Mutants of a nanobody against a Muribaculaceae C_GCAxxG_C_C family protein

Target, possibly one domain of the protein: MENMKYTLDQRVERARQLRAQGYNCAQCLLLSFDDIIEGDSRLLADISHGFGSGLGASGEICGAVTGSAMVLGLVHKDLPRPELYRHVREAVTAFDNLEGYTDCRDLKKEGGKPCIDLITDAVALLHNRLSAQDA

Starting nanobody: QVQLVESGGGLVQAGDSLRLSCAASGRTESILALGWFRQAPGKERERVASIIIALGRIDYADSVKGRFTISRDNAKRTLYLQMNTLKPEDTAVYYCAAIFSSGYLYWGQGTQVTVSS

Here is the predicted structure of the unmutated complex.
């Protein structure tokens, strides 16, 4: 809470700017939380790069979801595994409840929303989740 | 807890309009998104329209774009769905839903909309 430097609007805008620079879903999600995650941003971008388009364009789990898990792993690195997994599971469930699917192949069906909307939705879910931790 | 109570359903003819209401009470401060879903007999529940409160974005299913309008009145804590030019394919139980950042999804009891040809 007190170490979050971005407002939600600022974080969403940062995610949009990253997308416009050519970063994928996972990179956008992870790097838009660079105000609270520890680590070299270049390394973080490189590690998250392979998660795009549902794990290297395989159509599997959406990079916005795996990016959220990466943020949670970094922010909650000192939590016991069951507690960290609960946070990740709840973030996955929230995304699934909002979007109807978690896999890239399903999310990109005809009539689906564009990837930037999926990314900003995931940013809002995660930002608000981390803000609510102190309440 | 949050409670969601729908109203406004009924039996109408193709081409008619209906407005559904969803009154929200209880703990609403952490709601990230509000939406209308529907479930026709023998089909899975599907999203009809949603408001992503935190982002100010409204999303519609392709099947209802241009015909349905979602809105809300914050003072009354009420979500609306204006349904115009109804078709028999719109026949379903319509549910109001609240999606929290915690991952919880709360549902109303549902209201039946039946559109006869």
């Amino acid at each position: 809470m007190e170490n979050m430097k971005y407002t939600l609007d600022q974080r969403v805008e940062r995610a949009r700017q990253l997308r416009a620079q050519g970063y994928n879903c996972a990179q956008c999600l992870l790097l838009s939380f660079d105000d609270i995650i520890e680590g070299d941003s270049r390394l973080l971008a490189d590690i998250s790069h392979g998660f795009g388009s549902g794990l290297g364009a395989s159509g599997e789990i959406c990079g916005a979801v795996t990016g959220s898990a990466m943020v949670l792993g970094l922010v909650h690195k000192d939590l016991p595994r069951p507690e960290l997994y609960r946070h990740v599971r709840e973030a996955v469930t929230a995304f699934d409840n909002l979007e109807g699917y978690t896999d890239c192949r399903d999310l990109k069906k005809e009539g689906g929303k564009p990837c930037i909307d999926l990314i900003t939705d995931a940013v809002a879910l995660l930002h608000n989740r981390l803000s609510a931790q102190d309440a | 807890q949050v409670q969601l109570v729908e109203s406004g359903g009924g039996l109408v003819q193709a081409g008619d309009s209906l407005r559904l209401s969803c009154a929200a009470s209880g703990r609403t401060e952490s709601i990230l998104a509000l939406g209308w879903f529907r479930q026709a007999p023998g089909k899975e529940r599907e999203r009809v329209a949603s408001i992503i409160i935190a982002l100010g974005r409204i999303d519609y299913a392709d099947s209802v774009k241009g015909r349905f309008t979602i809105s809300r009145d914050n003072a009354k804590r009420t979500l609306y769905l204006q349904m115009n030019t109804l078709k028999p394919e719109d026949t379903a139980v319509y549910y109001c839903a609240a999606i929290f950042s915690s991952g919880y999804l709360y549902w109303g009891q549902g209201t039946q909309v039946t559109v006869s040809s």

The site is mostly helical. It includes the target's nonpolar L98, A124 and L125, polar N97, T120 and N128, acidic D117 and D121, and a loop bearing G111 and K113. Residues are numbered sequentially along each chain, not by an antibody scheme. Every structure and outcome here is computed, and nothing was measured in a lab.

Each mutant is made from the running best and compared with it. Swaps are always in the nanobody, and the residues they touch are the target's.

Problem. In CDR3 of the starting design, I99 rests on L98 and L105 on N97. What do I99Q and L105Q do together?

Solution. Computed binding goes down, so the start remains the running best. The glutamines hydrogen-bond to the backbones of A94 and N97, but position 99 leaves L98. The new bonds probably do not repay the loss of nonpolar packing.

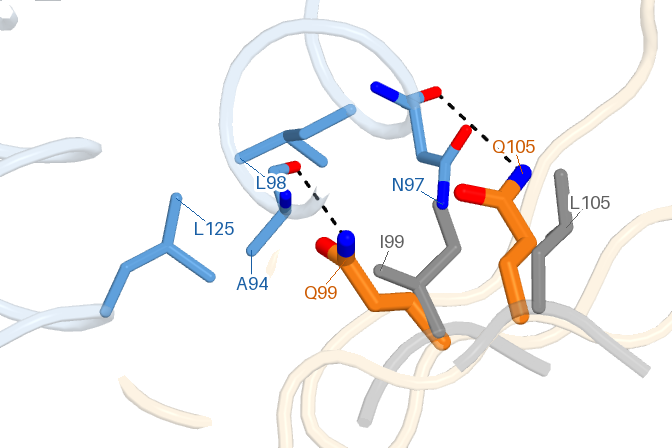
I99Q and L105Q near target A94, N97 and L98, with old side chains gray, new ones orange and target residues blue. The close-ups each come from a single predicted structure, whose polar contacts are dashed; the discussion ignores those that don't recur across predictions.

Problem. A54 in CDR2 grazes L8, A124 and N128. In CDR3, S102 grazes R129, and G103 hydrogen-bonds to N97 through its backbone. How does a mutant with A54W, S102D and G103E fare?

Solution. Predicted binding is far weaker, and no reliable bound structure emerges. Added bulk or negative charge could be responsible, but the swaps cannot be separated.

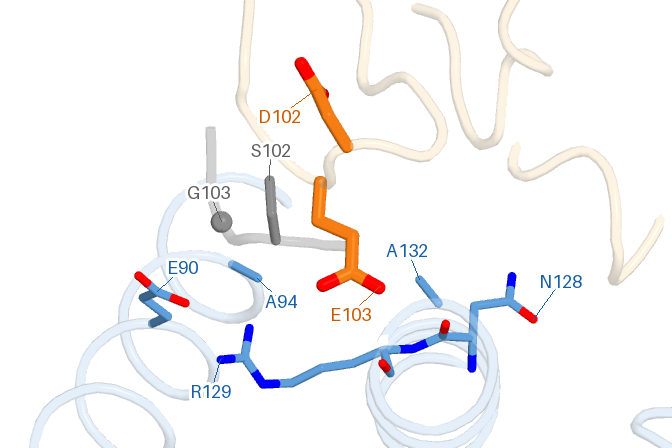
G103E and S102D, overlaid on the earlier pose, near target E90, A94 and R129.

Problem. L55 in CDR2 lies against T120, D121 and A124. What follows from L55V?

Solution. The swap is predicted to be deleterious. Valine keeps only T120, and the nanobody's L32 also loses A124. Leucine's extra reach seems to help cover this helix.

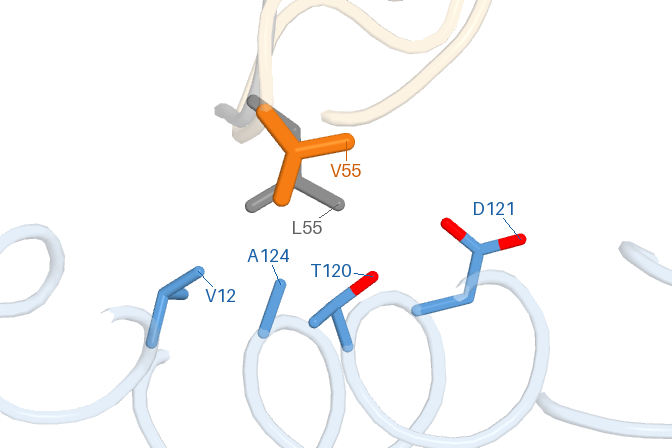
L55V beside target T120, D121 and A124.

Problem. L32 in CDR1 contacts A124, L125 and N128, while L105 meets N97. What is the effect of L32F with L105Y?

Solution. Computed binding goes up, and this mutant becomes the running best. F32 spans L98, A124 and L125, Y105 stays on N97, and the nanobody's S101 gains L125. A broad ring plausibly fills the nonpolar patch better, though either swap could contribute.

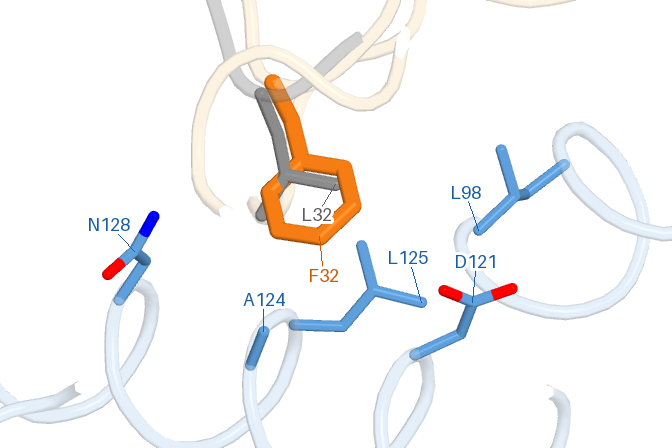
L32F among target L98, A124, L125 and N128.

Problem. F32 covers L98, A124 and L125, and S101 in CDR3 touches L125. R57 in CDR2 lies on D117 near K113, hydrogen-bonds to T120 and forms a salt bridge with D121. What happens with F32S, R57Y and S101K?

Solution. This mutant is expected to be a much weaker binder, and its placement is uncertain. Losing both the ring at 32 and the salt bridge is a likely cause.

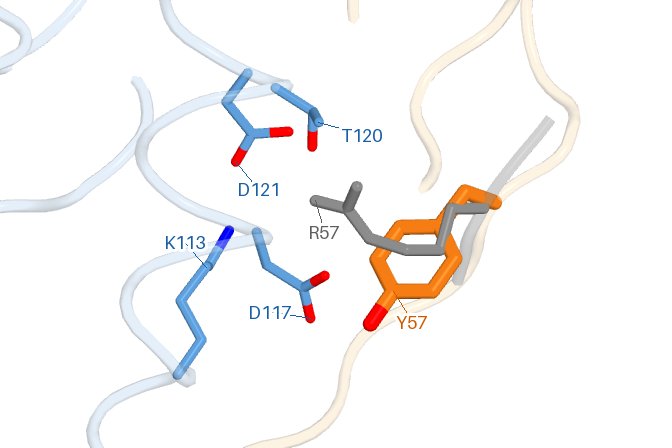
R57Y, overlaid on the earlier pose, near target K113, D117, T120 and D121.

Problem. R57 sits among D117, T120 and D121, with the positive K113 nearby. What does R57E do alone?

Solution. Computed binding drops sharply, leaving no dependable pose. Glutamate might pair with K113, but it would also face the aspartates. Their negative charge apparently matters more.

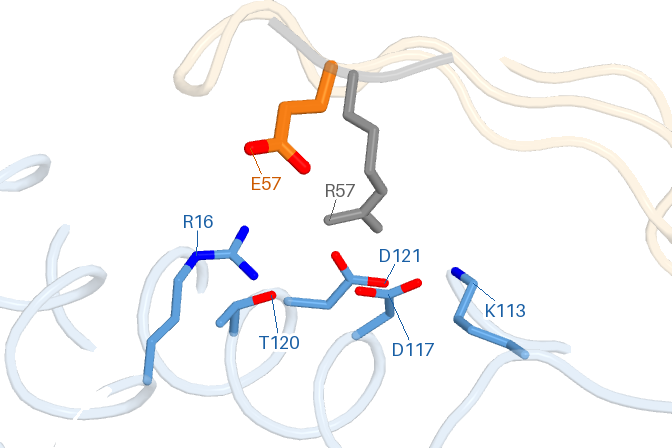
R57E with target K113, D117, T120 and D121.

Problem. In CDR2, I52 touches L98, and A54 brushes L8 and N128. Y104 in CDR3 has no lasting target contact. How do I52V, A54S and Y104A change things?

Solution. Predicted binding is stronger, and all three swaps are carried forward. V52 keeps L98, while S54 and A104 touch the target only lightly. Elsewhere, F32 reaches N128, S101 hydrogen-bonds to N128, and R57 bonds to the backbone of D117. Trimming may let the loops settle closer, but no single swap can be credited.

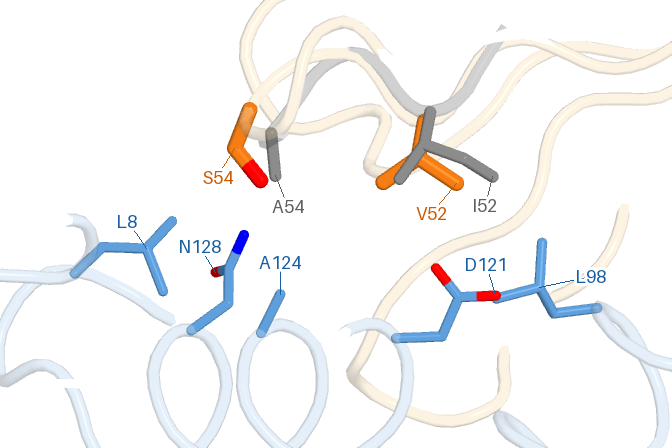
I52V and A54S near target L8, L98, A124 and N128.

Problem. L55 now rests on T120 and A124, S102 skims E90 and R129, and Y105 meets N97. What comes of L55F, S102P and Y105W?

Solution. The combination is predicted to be strongly deleterious, with no trustworthy docked structure. Larger rings may crowd the interface, or proline may distort CDR3.

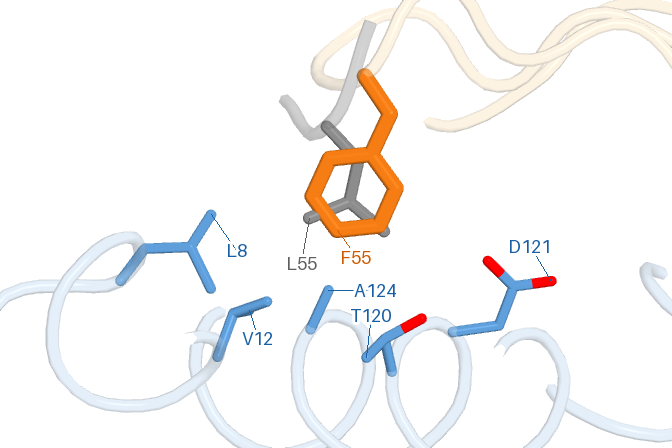
L55F near target V12, T120 and A124.

Problem. F32 contacts A124, L125 and N128, V52 contacts L98, and Y105 contacts N97. How does a mutant with F32E, V52G and Y105Q compare?

Solution. Predicted binding is much weaker. E32 hydrogen-bonds to N128 but leaves A124, while Q105 stays on N97. Positions 52 and 99 both lose L98. Uncovering nonpolar surface and placing a charge beside L125 probably cost more than the new bonds return.

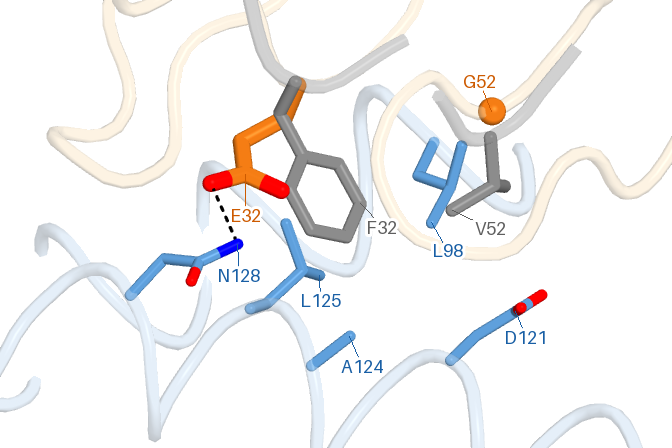
F32E and V52G near target L98, A124, L125 and N128.

Problem. F32 lies across A124, L125 and N128, and the backbone of G103 bonds to N97. What do F32L and G103R do?

Solution. Computed binding falls steeply, and the complex cannot be modelled with confidence. Leucine at 32 was compatible with the starting pose, which casts suspicion on arginine at 103, though the ring's loss may add to the effect.

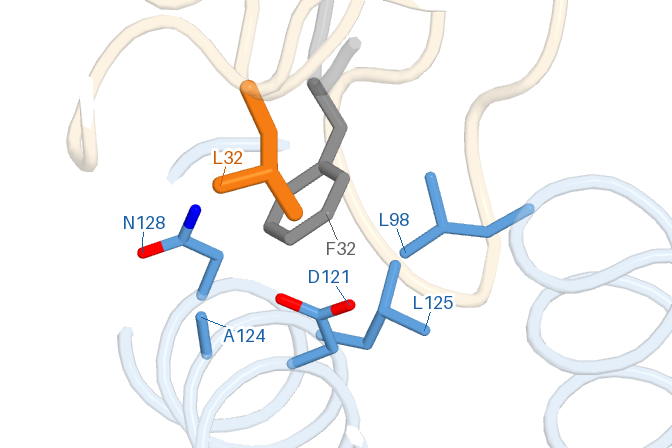
F32L beside target A124, L125 and N128.

Problem. With F32 on A124, L125 and N128, what is the effect of F32I alone?

Solution. A far weaker binder is expected. I32 keeps L125 and N128 but misses A124. CDR3 gains contacts with T93 and R129, yet S101 loses L125 and its bond to N128, and G103 loses its bond to N97. Being hydrophobic is apparently not enough here, and the ring's shape may help seat the neighbouring loop.

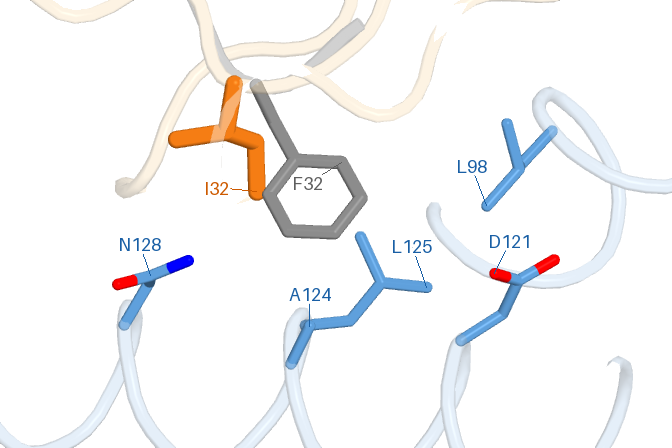
F32I beside target A124, L125 and N128.

Problem. S101 touches L125, N128 and R129, and hydrogen-bonds to N128. What does S101A change?

Solution. The swap is predicted to be neutral, and the running best keeps serine. Alanine preserves the packing without the hydrogen bond. That bond seems to add little, perhaps because water is an equally good partner.

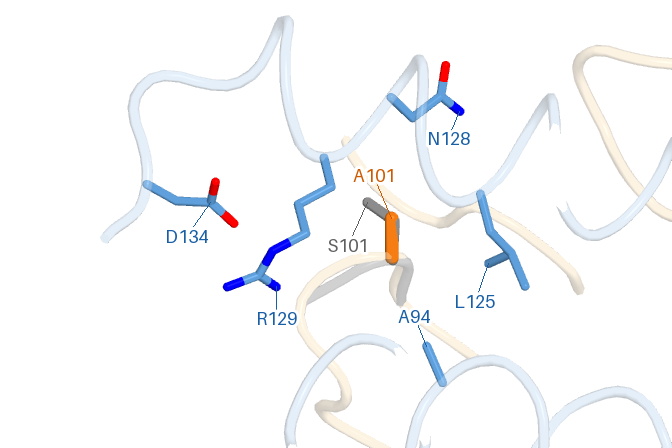
S101A near target L125, N128 and R129.

Problem. A33 in CDR1 is only just in contact with L98. What happens with A33W?

Solution. Computed binding goes down a long way. W33 and F32 both meet L98, and framework R47 bonds to the backbones of N97 and L98. However, V52 loses L98, F32 loses N128, and R57 loses its backbone bond to D117. Tryptophan probably wedges the interface out of its earlier fit.

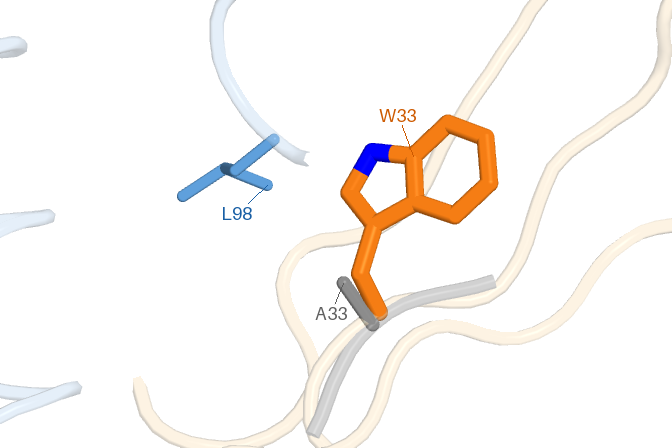
A33W beside target L98.

Problem. I99 lies against N97 and L98, and S102 lightly touches E90 and R129. How do I99F and S102G fare?

Solution. Predicted binding is weaker. Both positions keep their partners, but F32 shifts from N128 to L98, V52 loses L98, and R57 loses its backbone bond to D117. The resemblance to A33W suggests crowding around L98, although glycine may also loosen the loop.

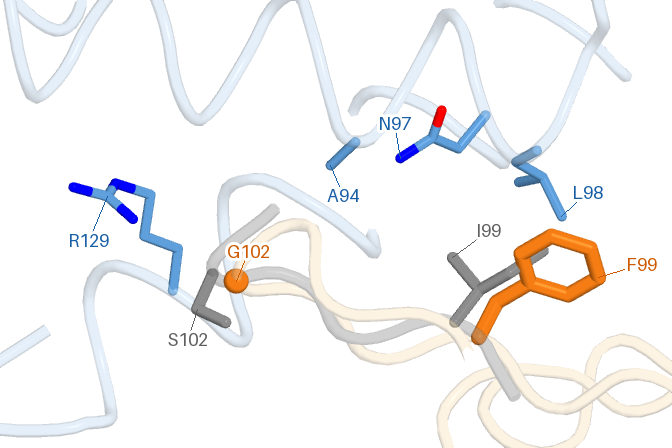
I99F and S102G near target N97, L98 and R129.

Problem. Y105 leans on N97. What is the result of Y105I?

Solution. The swap is predicted to be beneficial, and it joins the running best. Isoleucine leans on the same residue, so the contacts do not explain the gain. A compact, branched side chain may simply suit this part of CDR3.

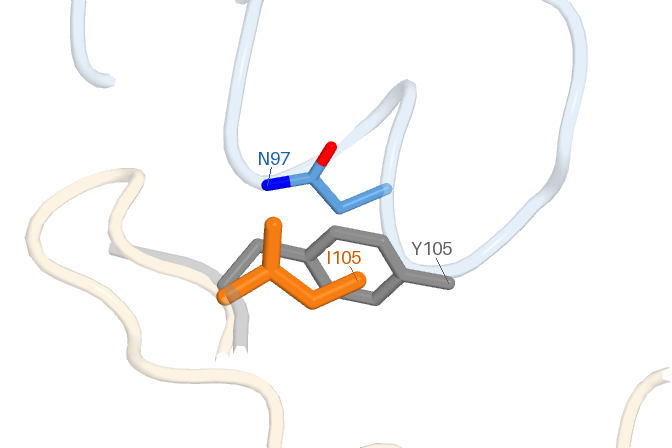
Y105I beside target N97.

Problem. L55 touches A124 and I105 touches N97. R57 forms salt bridges with D117 and D121 and hydrogen-bonds to T120. What do L55N, R57Q and I105Y do together?

Solution. This mutant is expected to bind far more weakly. N55 has no stable contact, Q57 offers only a hydrogen bond to D121, and V52 loses L98. Y105 still meets N97 but undoes the previous gain. The missing salt bridges and nonpolar packing probably account for much of the rest.

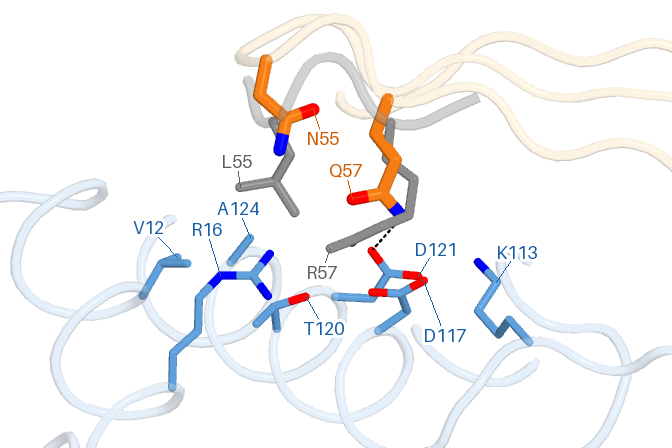
R57Q and L55N near target D117, T120, D121 and A124.

Problem. D59 in CDR2 forms a salt bridge with K113 but sits near the like-charged D117 and D121. G103 bonds to N97 through its backbone. What follows from D59Y with G103I?

Solution. Computed binding goes down. Y59 lies against K113 without the charge pair. I103 keeps the backbone bond and adds packing on E90 and T93, while S101 loses its bond to N128. The lost salt bridge or strain from replacing glycine may outweigh the added contact.

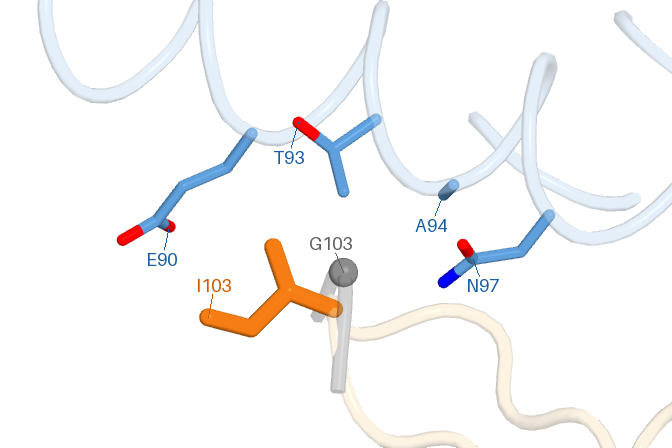
G103I near target E90, T93 and N97.

The best design overall carries L32F, I52V, A54S, Y104A and L105I. Its modelled interface is confident, and its predicted binding is far stronger than the start's.

Final nanobody: QVQLVESGGGLVQAGDSLRLSCAASGRTESIFALGWFRQAPGKERERVASIVISLGRIDYADSVKGRFTISRDNAKRTLYLQMNTLKPEDTAVYYCAAIFSSGAIYWGQGTQVTVSS

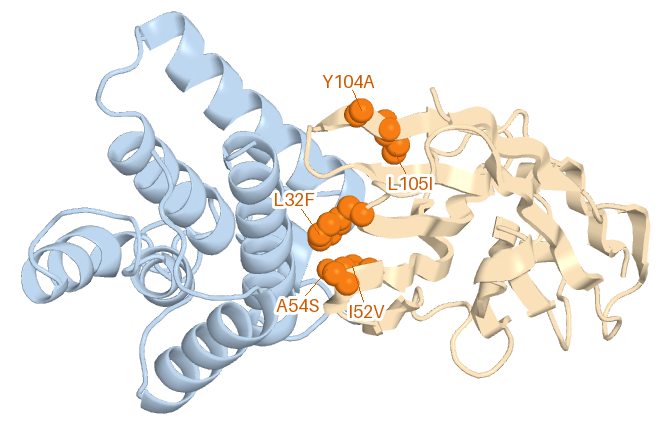
The final complex, with the target pale blue, the nanobody pale orange and side chains that differ from the start as orange spheres.

Against this target, the predictions favor closely fitted nonpolar packing beside an electrostatic anchor. The nanobody needs phenylalanine at 32 over the target's A124, L125 and N128, leucine at 55 reaching A124, and arginine at 57 facing D117 and D121. Aliphatic side chains at 52 and 99 suit the target's L98, isoleucine is preferred to tyrosine at 105 beside N97, and serine or alanine serves at 101. Keeping D59 opposite K113 and glycine at 103 is the cautious choice, since those positions were changed only alongside others.

The predictions argue against negative charge at 57, isoleucine at 32, valine at 55 and bulky rings crowding the target's L98. They also discourage trading nonpolar packing for extra hydrogen bonds.